# Nanobody swaps against an MIT domain-containing protein

The target is an MIT domain-containing protein from Lecanorineae.

Target sequence: MASLIYDSRKEILSEALHKAENAVFFDDRGNYADAIRAYGSSCALLGQVMRTTLKSVDRATVETIRTSYIKRIYELQGSLGPMSPRF

Starting nanobody, numbered sequentially along the chain: QVQLQESGGGLVQPGGSLRLSCAASGSLFYLYDMGWYRQPPGKQREWVATITRNGIINYADSVKGRFAISRDNAKNTVYLQMNDLKPEDTAVYYCNADVIGLESWGQGTQVTVSS

Every structure and change in binding described here comes from computation, not measurement.

## Trial 1: I100Y

Q: Is I100Y predicted to compromise binding relative to the starting sequence?

A: Yes, it is. The binder's Ile100, in CDR3, rests against the target's Asp58, Thr61 and Val62. With tyrosine, the nanobody docks differently and this residue meets the target's Leu17, Ala20, Glu21, Val24 and Tyr69. The large ring may not fit the original site. The starting design remains the parent sequence for the next swap.

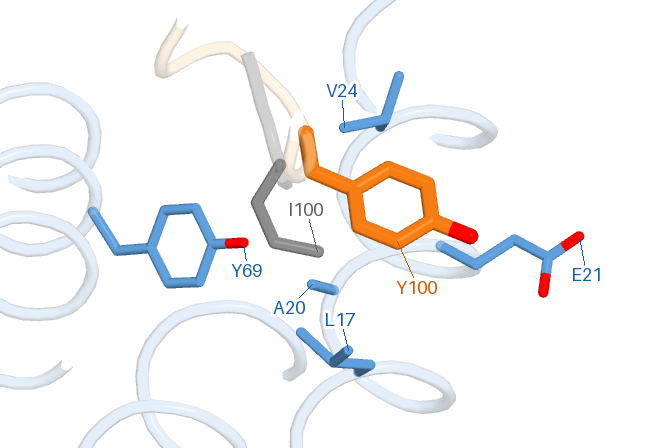
I100Y near the target's Leu17, Glu21 and Tyr69, with the old binder laid onto the new pose, the old side chain gray, the new one orange and target residues blue. Dashes in these pictures mark polar contacts in a single prediction; some don't hold up in repeat predictions, and the text doesn't count them.

## Trial 2: L31V

Q: Can you tell whether L31V damages the modelled interface?

A: No damage appears, and predicted binding benefits greatly. In CDR1, Leu31 touches the target's Ile65, while the shorter valine meets both Ile65 and Thr61. The binder's Ser27 gains a hydrogen bond to Glu21, and its Arg53 a salt bridge to Asp58. Its Ile100 trades Thr61 for Leu54, and its Leu28 stops leaning on Glu21. A smaller hydrophobic residue may let the loops settle better. L31V joins the parent sequence.

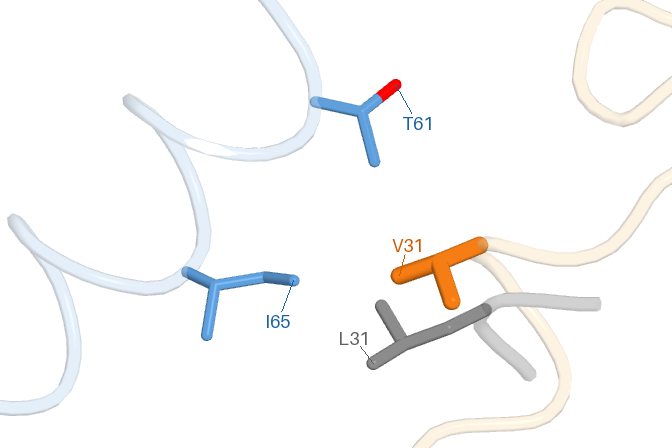
L31V beside the target's Thr61 and Ile65.

## Trial 3: I100N

Q: Should we expect I100N to boost binding?

A: No, expect a steep decline. The binder's Ile100 now lies against the target's Leu13, Leu54 and Asp58. Asparagine ends up elsewhere in an altered pose, touching Ala20 and hydrogen bonding to Tyr69 and the Leu17 backbone. A polar amide probably cannot replace hydrocarbon between those leucines. Ile100 stays.

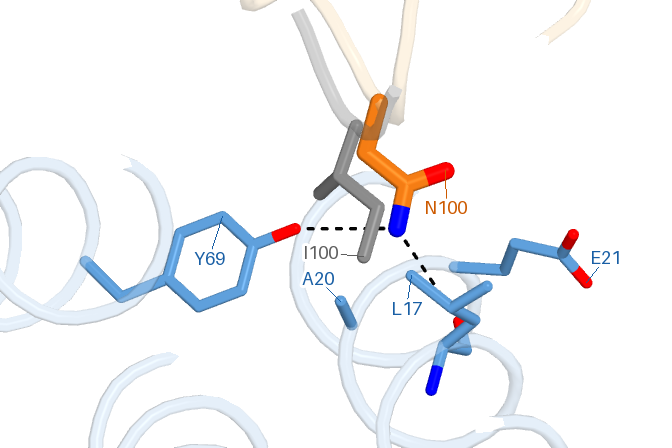
I100N near the target's Leu17, Ala20 and Tyr69, with the old binder laid onto the new pose.

## Trial 4: S27G

Q: True or false: compared with the parent sequence, S27G changes predicted binding very little.

A: False; it deteriorates sharply. Ser27 in CDR1 hydrogen bonds to the target's Glu21 through both backbone and side chain, and touches Val24. Glycine keeps only the backbone bond. The binder also loses the Val31 contact with Thr61, the Arg53 salt bridge and the Ile100 contact with Leu54, suggesting that the hydroxyl helps position the whole interface. Ser27 stays.

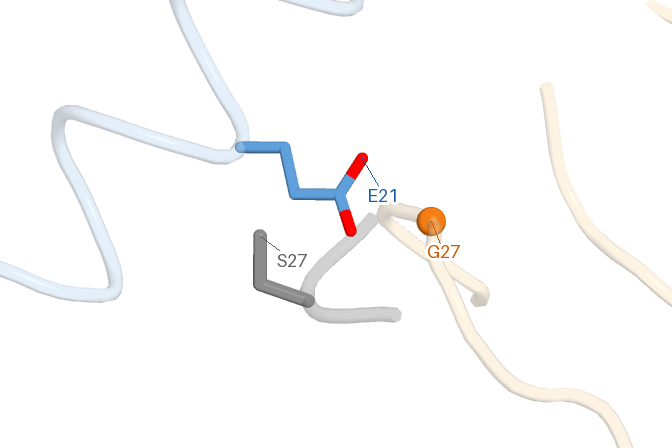
S27G beside the target's Glu21, with the old binder laid onto the new pose.

## Trial 5: L28D

Q: Does L28D reduce the binder's predicted affinity?

A: Yes, it seems to fall a long way. Leu28 in CDR1 sits against the target's Leu17, and with aspartate no reliable docking emerges. A carboxylate is plausibly unwelcome beside that hydrophobic residue and the acidic Glu21. The swap is dropped.

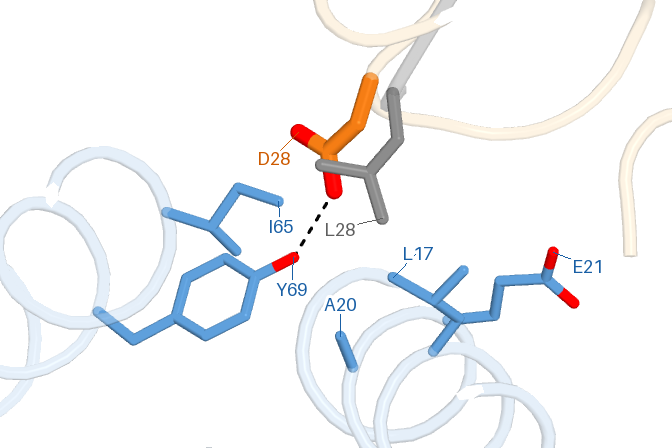
L28D with the target's Leu17, Ala20, Glu21, Ile65 and Tyr69.

## Trial 6: G101K

Q: Could G101K weaken the interaction with the target?

A: Yes, the prediction is much weaker. Gly101 in CDR3 only grazes the target's Lys10, whereas lysine lands against Val24 in a different binding arrangement. Repulsion from the target's positively charged Arg9 and Lys10 is a reasonable explanation. The parent sequence is unchanged.

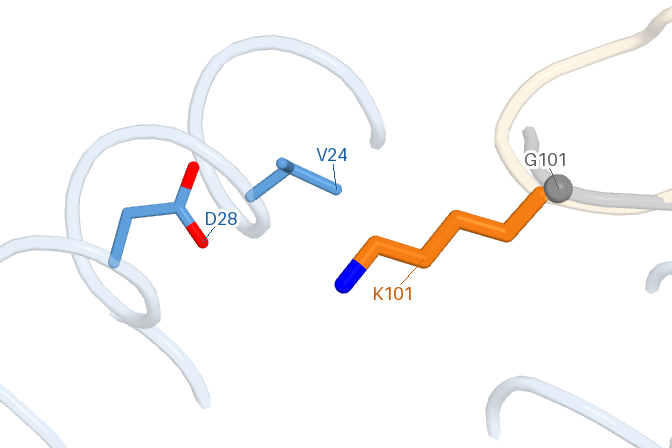
G101K near the target's Val24 and Asp28, with the old binder laid onto the new pose.

## Trial 7: V99I/G101D

Q: Does V99I/G101D compromise predicted binding relative to the parent sequence?

A: No, it is an improvement. In CDR3, Val99 brushes the target's Leu13 and Leu17, and isoleucine adds only a light touch on Thr61. Where Gly101 made little contact, aspartate nestles against the target's Arg9 and Lys10, forming a salt bridge to Arg9 and a hydrogen bond to the Lys10 backbone. Charge pairing is an attractive explanation, but neither swap is tested alone. Both enter the parent sequence.

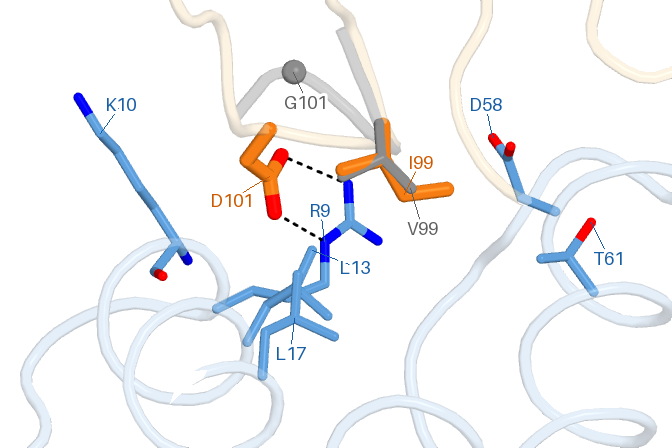
V99I/G101D with the target's Arg9, Lys10, Leu13, Leu17 and Thr61.

## Trial 8: G26I

Q: Can you tell whether G26I harms the interface?

A: Yes, predicted binding suffers badly. Glycine and isoleucine at this CDR1 position both just skim the target's Glu21, so local contacts do not explain it. Over in CDR3, Asp101 loses its salt bridge to Arg9, and both Asp101 and Leu102 lose packing against the target's Lys10. Perhaps glycine permits a loop shape that seats the whole binder well. Gly26 stays.

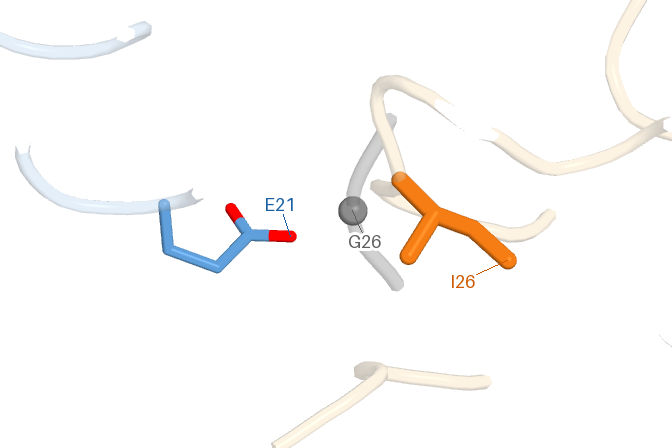
G26I beside the target's Glu21.

## Trial 9: I100N

Q: Should we expect I100N to boost binding now that Ile99 and Asp101 flank it?

A: No, expect a large decline again. The binder's Ile100 contacts the target's Arg9, Leu13, Leu54 and Asp58. Asparagine abandons that site as the pose shifts, touching and hydrogen bonding to Tyr69 instead. The new neighbours apparently do not remove the need for a nonpolar side chain, and Ile100 stays.

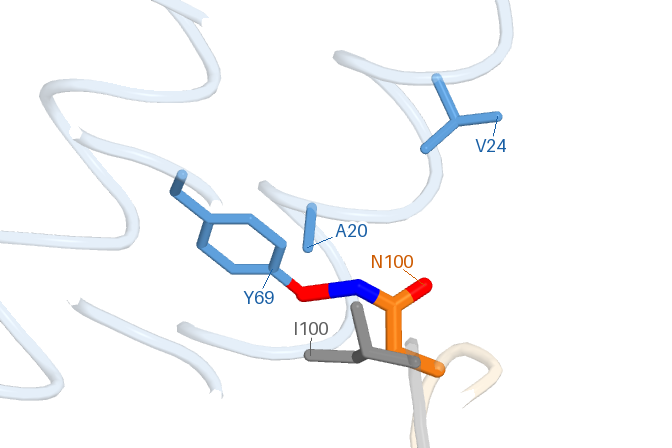
I100N near the target's Ala20, Val24 and Tyr69, with the old binder laid onto the new pose.

## Trial 10: R53I

Q: True or false: R53I makes little difference to predicted binding.

A: False; it worsens greatly. Arg53 in CDR2 forms a salt bridge with the target's Asp58 and a hydrogen bond to Thr61. Isoleucine can make neither and simply leans on Thr61 and Thr64. The binder's Leu28 gains packing against Leu17, Ala20 and Glu21, but its Ser27 loses its bonds to Glu21 and its Val31 leaves Thr61. The added packing seems a poor exchange for those polar anchors. Arg53 stays.

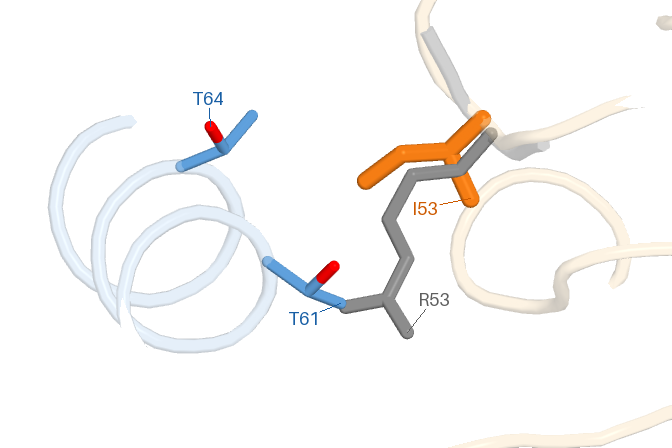
R53I beside the target's Thr61 and Thr64, with the old binder laid onto the new pose.

## Trial 11: D101E

Q: Does D101E reduce affinity for the target?

A: No, predicted affinity seems steady. The longer glutamate keeps the salt bridge to the target's Arg9, though it gives up aspartate's packing against Arg9 and Lys10 and the bond to the Lys10 backbone. This suggests that charge matters more here than exact length. With no clear gain, the parent sequence keeps Asp101.

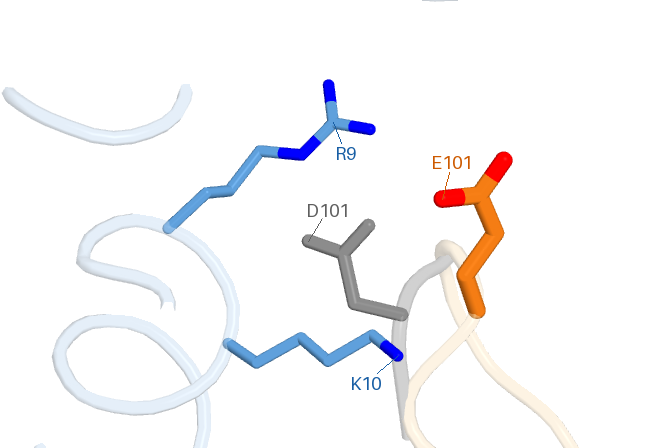
D101E beside the target's Arg9 and Lys10.

## Trial 12: I100L

Q: Could I100L weaken the interaction?

A: Yes, it is predicted to. Leucine retains isoleucine's contacts with the target's Leu13, Leu54 and Asp58 but misses Arg9. Next door, the binder's Asp101 loses its salt bridge and its packing against Lys10. The isomers branch at different carbons, so shape appears to count alongside hydrophobicity. Ile100 stays.

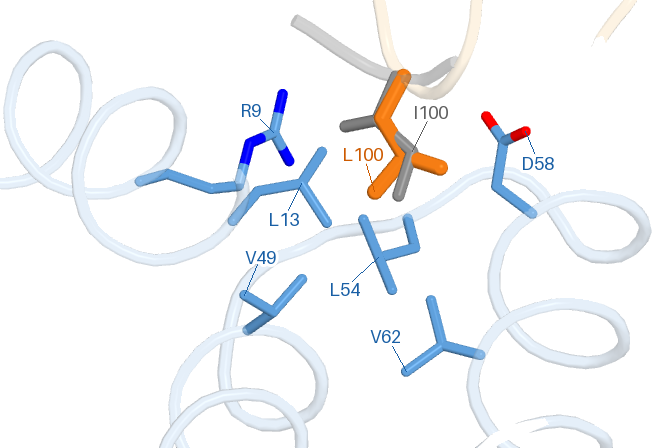
I100L among the target's Arg9, Leu13, Leu54 and Asp58.

## Trial 13: L28G

Q: Is L28G expected to compromise binding relative to the parent sequence?

A: Yes, severely. The binder's Leu28 now only brushes the target's Leu17, Ala20, Glu21 and Tyr69, yet with glycine the complex cannot be placed with confidence. Such light contacts hardly explain the loss; leucine may shield this surface or support the shape of CDR1. Leu28 stays.

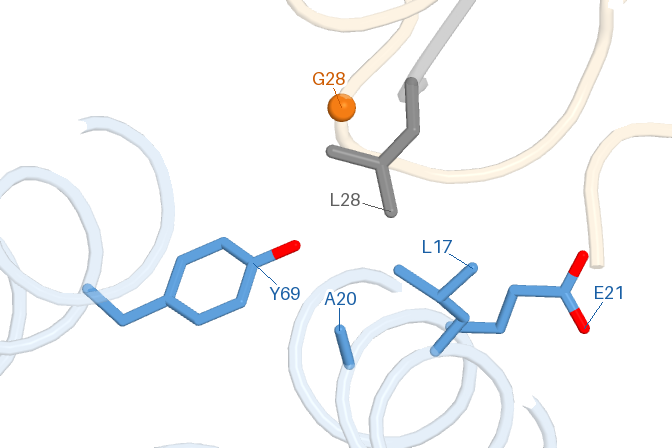
L28G with the target's Leu17, Ala20, Glu21 and Tyr69.

## Trial 14: L102W

Q: Can you tell whether L102W damages the interface?

A: Yes, binding is predicted to suffer heavily. Leu102 in CDR3 lies along the target's Lys10, Leu13 and Ser14. Tryptophan keeps these and reaches Leu17. The binder's Leu28 also gains packing against Leu17 and Glu21, and its Arg53 against Val57, while its Asp101 loses packing against Lys10. These contacts do not account for so large a drop, though the bulky ring may strain the fit. Leu102 stays.

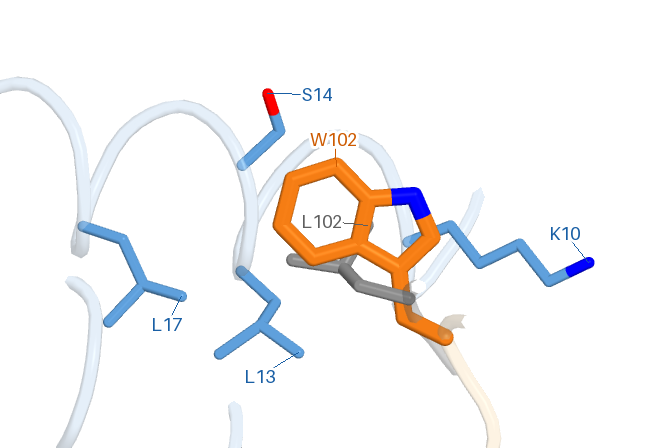
L102W along the target's Lys10, Leu13, Ser14 and Leu17.

## Trial 15: L28R

Q: Should we expect L28R to boost binding?

A: No, expect a marked decline. In place of leucine's light contacts around the target's Leu17 and Ala20, arginine lies against Tyr69 and hydrogen bonds to Ser68. The binder's neighbouring Ser27 loses its bonds to Glu21 and its contact with Val24. As with aspartate and glycine, replacing leucine seems to unsettle CDR1. The swap is dropped.

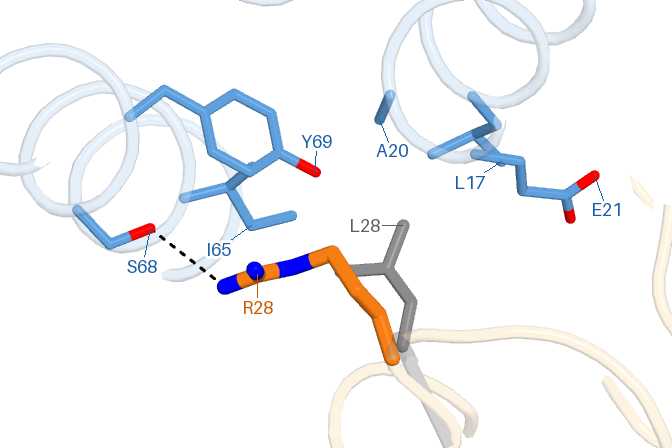
L28R with the target's Leu17, Glu21, Ser68 and Tyr69.

## Trial 16: S27Q/R53D

Q: True or false: S27Q/R53D leaves predicted binding much as it is.

A: False; it deteriorates drastically. In the parent sequence, Ser27 holds the target's Glu21 and Val24, and Arg53 holds Asp58 and Thr61. The variant yields no trustworthy pose. Glutamine may be too long for serine's place, and aspartate could repel Asp58, but their effects cannot be separated. Neither is kept.

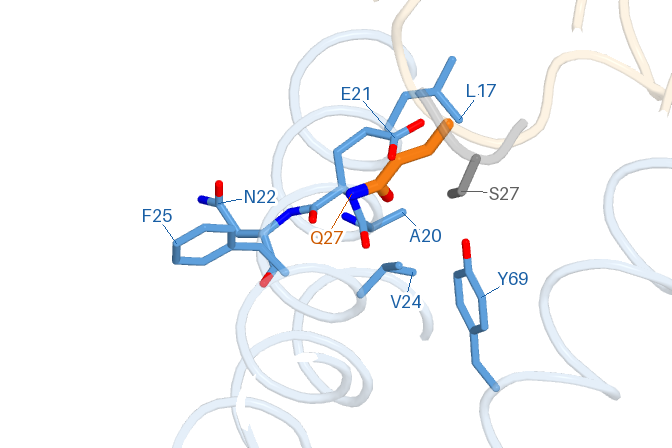
S27Q near the target's Glu21 and Val24, with the variant laid onto the earlier design's pose.

## Trial 17: L28Q/I100F

Q: Does L28Q/I100F reduce the binder's affinity?

A: Yes, predicted affinity falls sharply. Gln28 replaces leucine's light contacts with hydrogen bonds to the target's Glu21 and Tyr69. Phe100 keeps Leu13 and Asp58 but trades Arg9 and Leu54 for Thr61 and Val62. Despite gains at the binder's Arg53 and Ile99, its Val31 leaves Thr61, and its Asp101 loses the salt bridge and packing against Lys10, while gaining a backbone hydrogen bond there. Either swap could be responsible, and both are dropped.

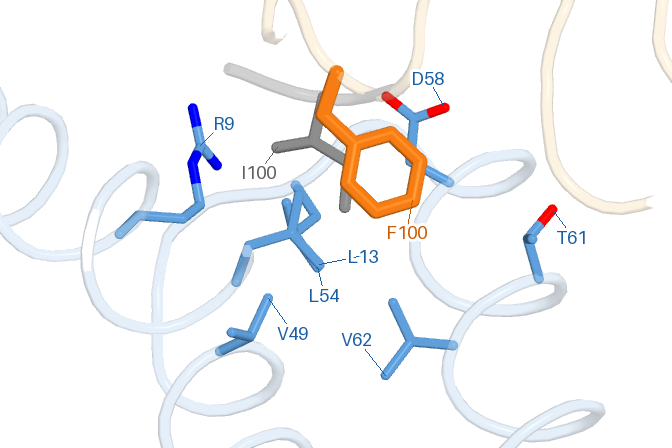
I100F among the target's Leu13, Asp58, Thr61 and Val62.

## What this target wants from a binder

The best design carries L31V/V99I/G101D. It is predicted to bind far better than the starting nanobody, with a confidently modelled interface.

Final sequence: QVQLQESGGGLVQPGGSLRLSCAASGSLFYVYDMGWYRQPPGKQREWVATITRNGIINYADSVKGRFAISRDNAKNTVYLQMNDLKPEDTAVYYCNADIIDLESWGQGTQVTVSS

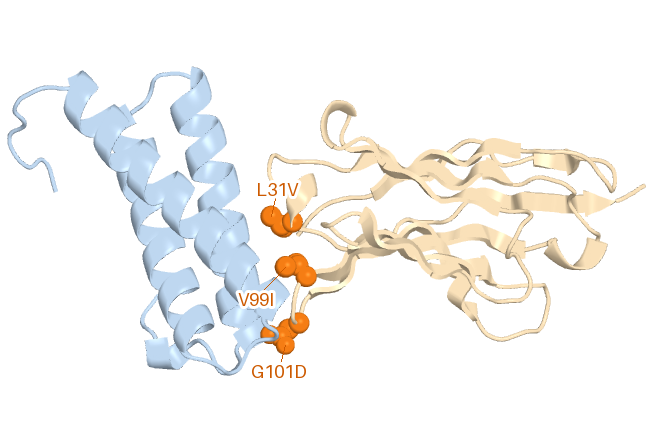
The whole final complex, with the target pale blue, the binder pale orange and side chains that differ from the start as orange spheres.

In CDR1, the predictions favor a small hydrogen-bonding serine at 27 for the target's Glu21 and a compact valine at 31 against Thr61 and Ile65. They also favor keeping the binder's Gly26 and Leu28, despite their light contacts. In CDR2, they favor arginine at 53, paired with the target's Asp58 and Thr61.

In CDR3, they favor isoleucine at 100 between the target's Leu13 and Leu54, either acidic residue at 101 facing Arg9, and leucine at 102 along Lys10, Leu13 and Ser14. The binder's Ile99 is carried along, but its own contribution is unknown.

They argue against charge or glycine at binder position 28, polar or aromatic residues at 100, positive charge at 101, and extra bulk at 26 or 102. New contacts alone are no sign of progress, especially when they cost the bonds to the target's Arg9, Glu21 or Asp58.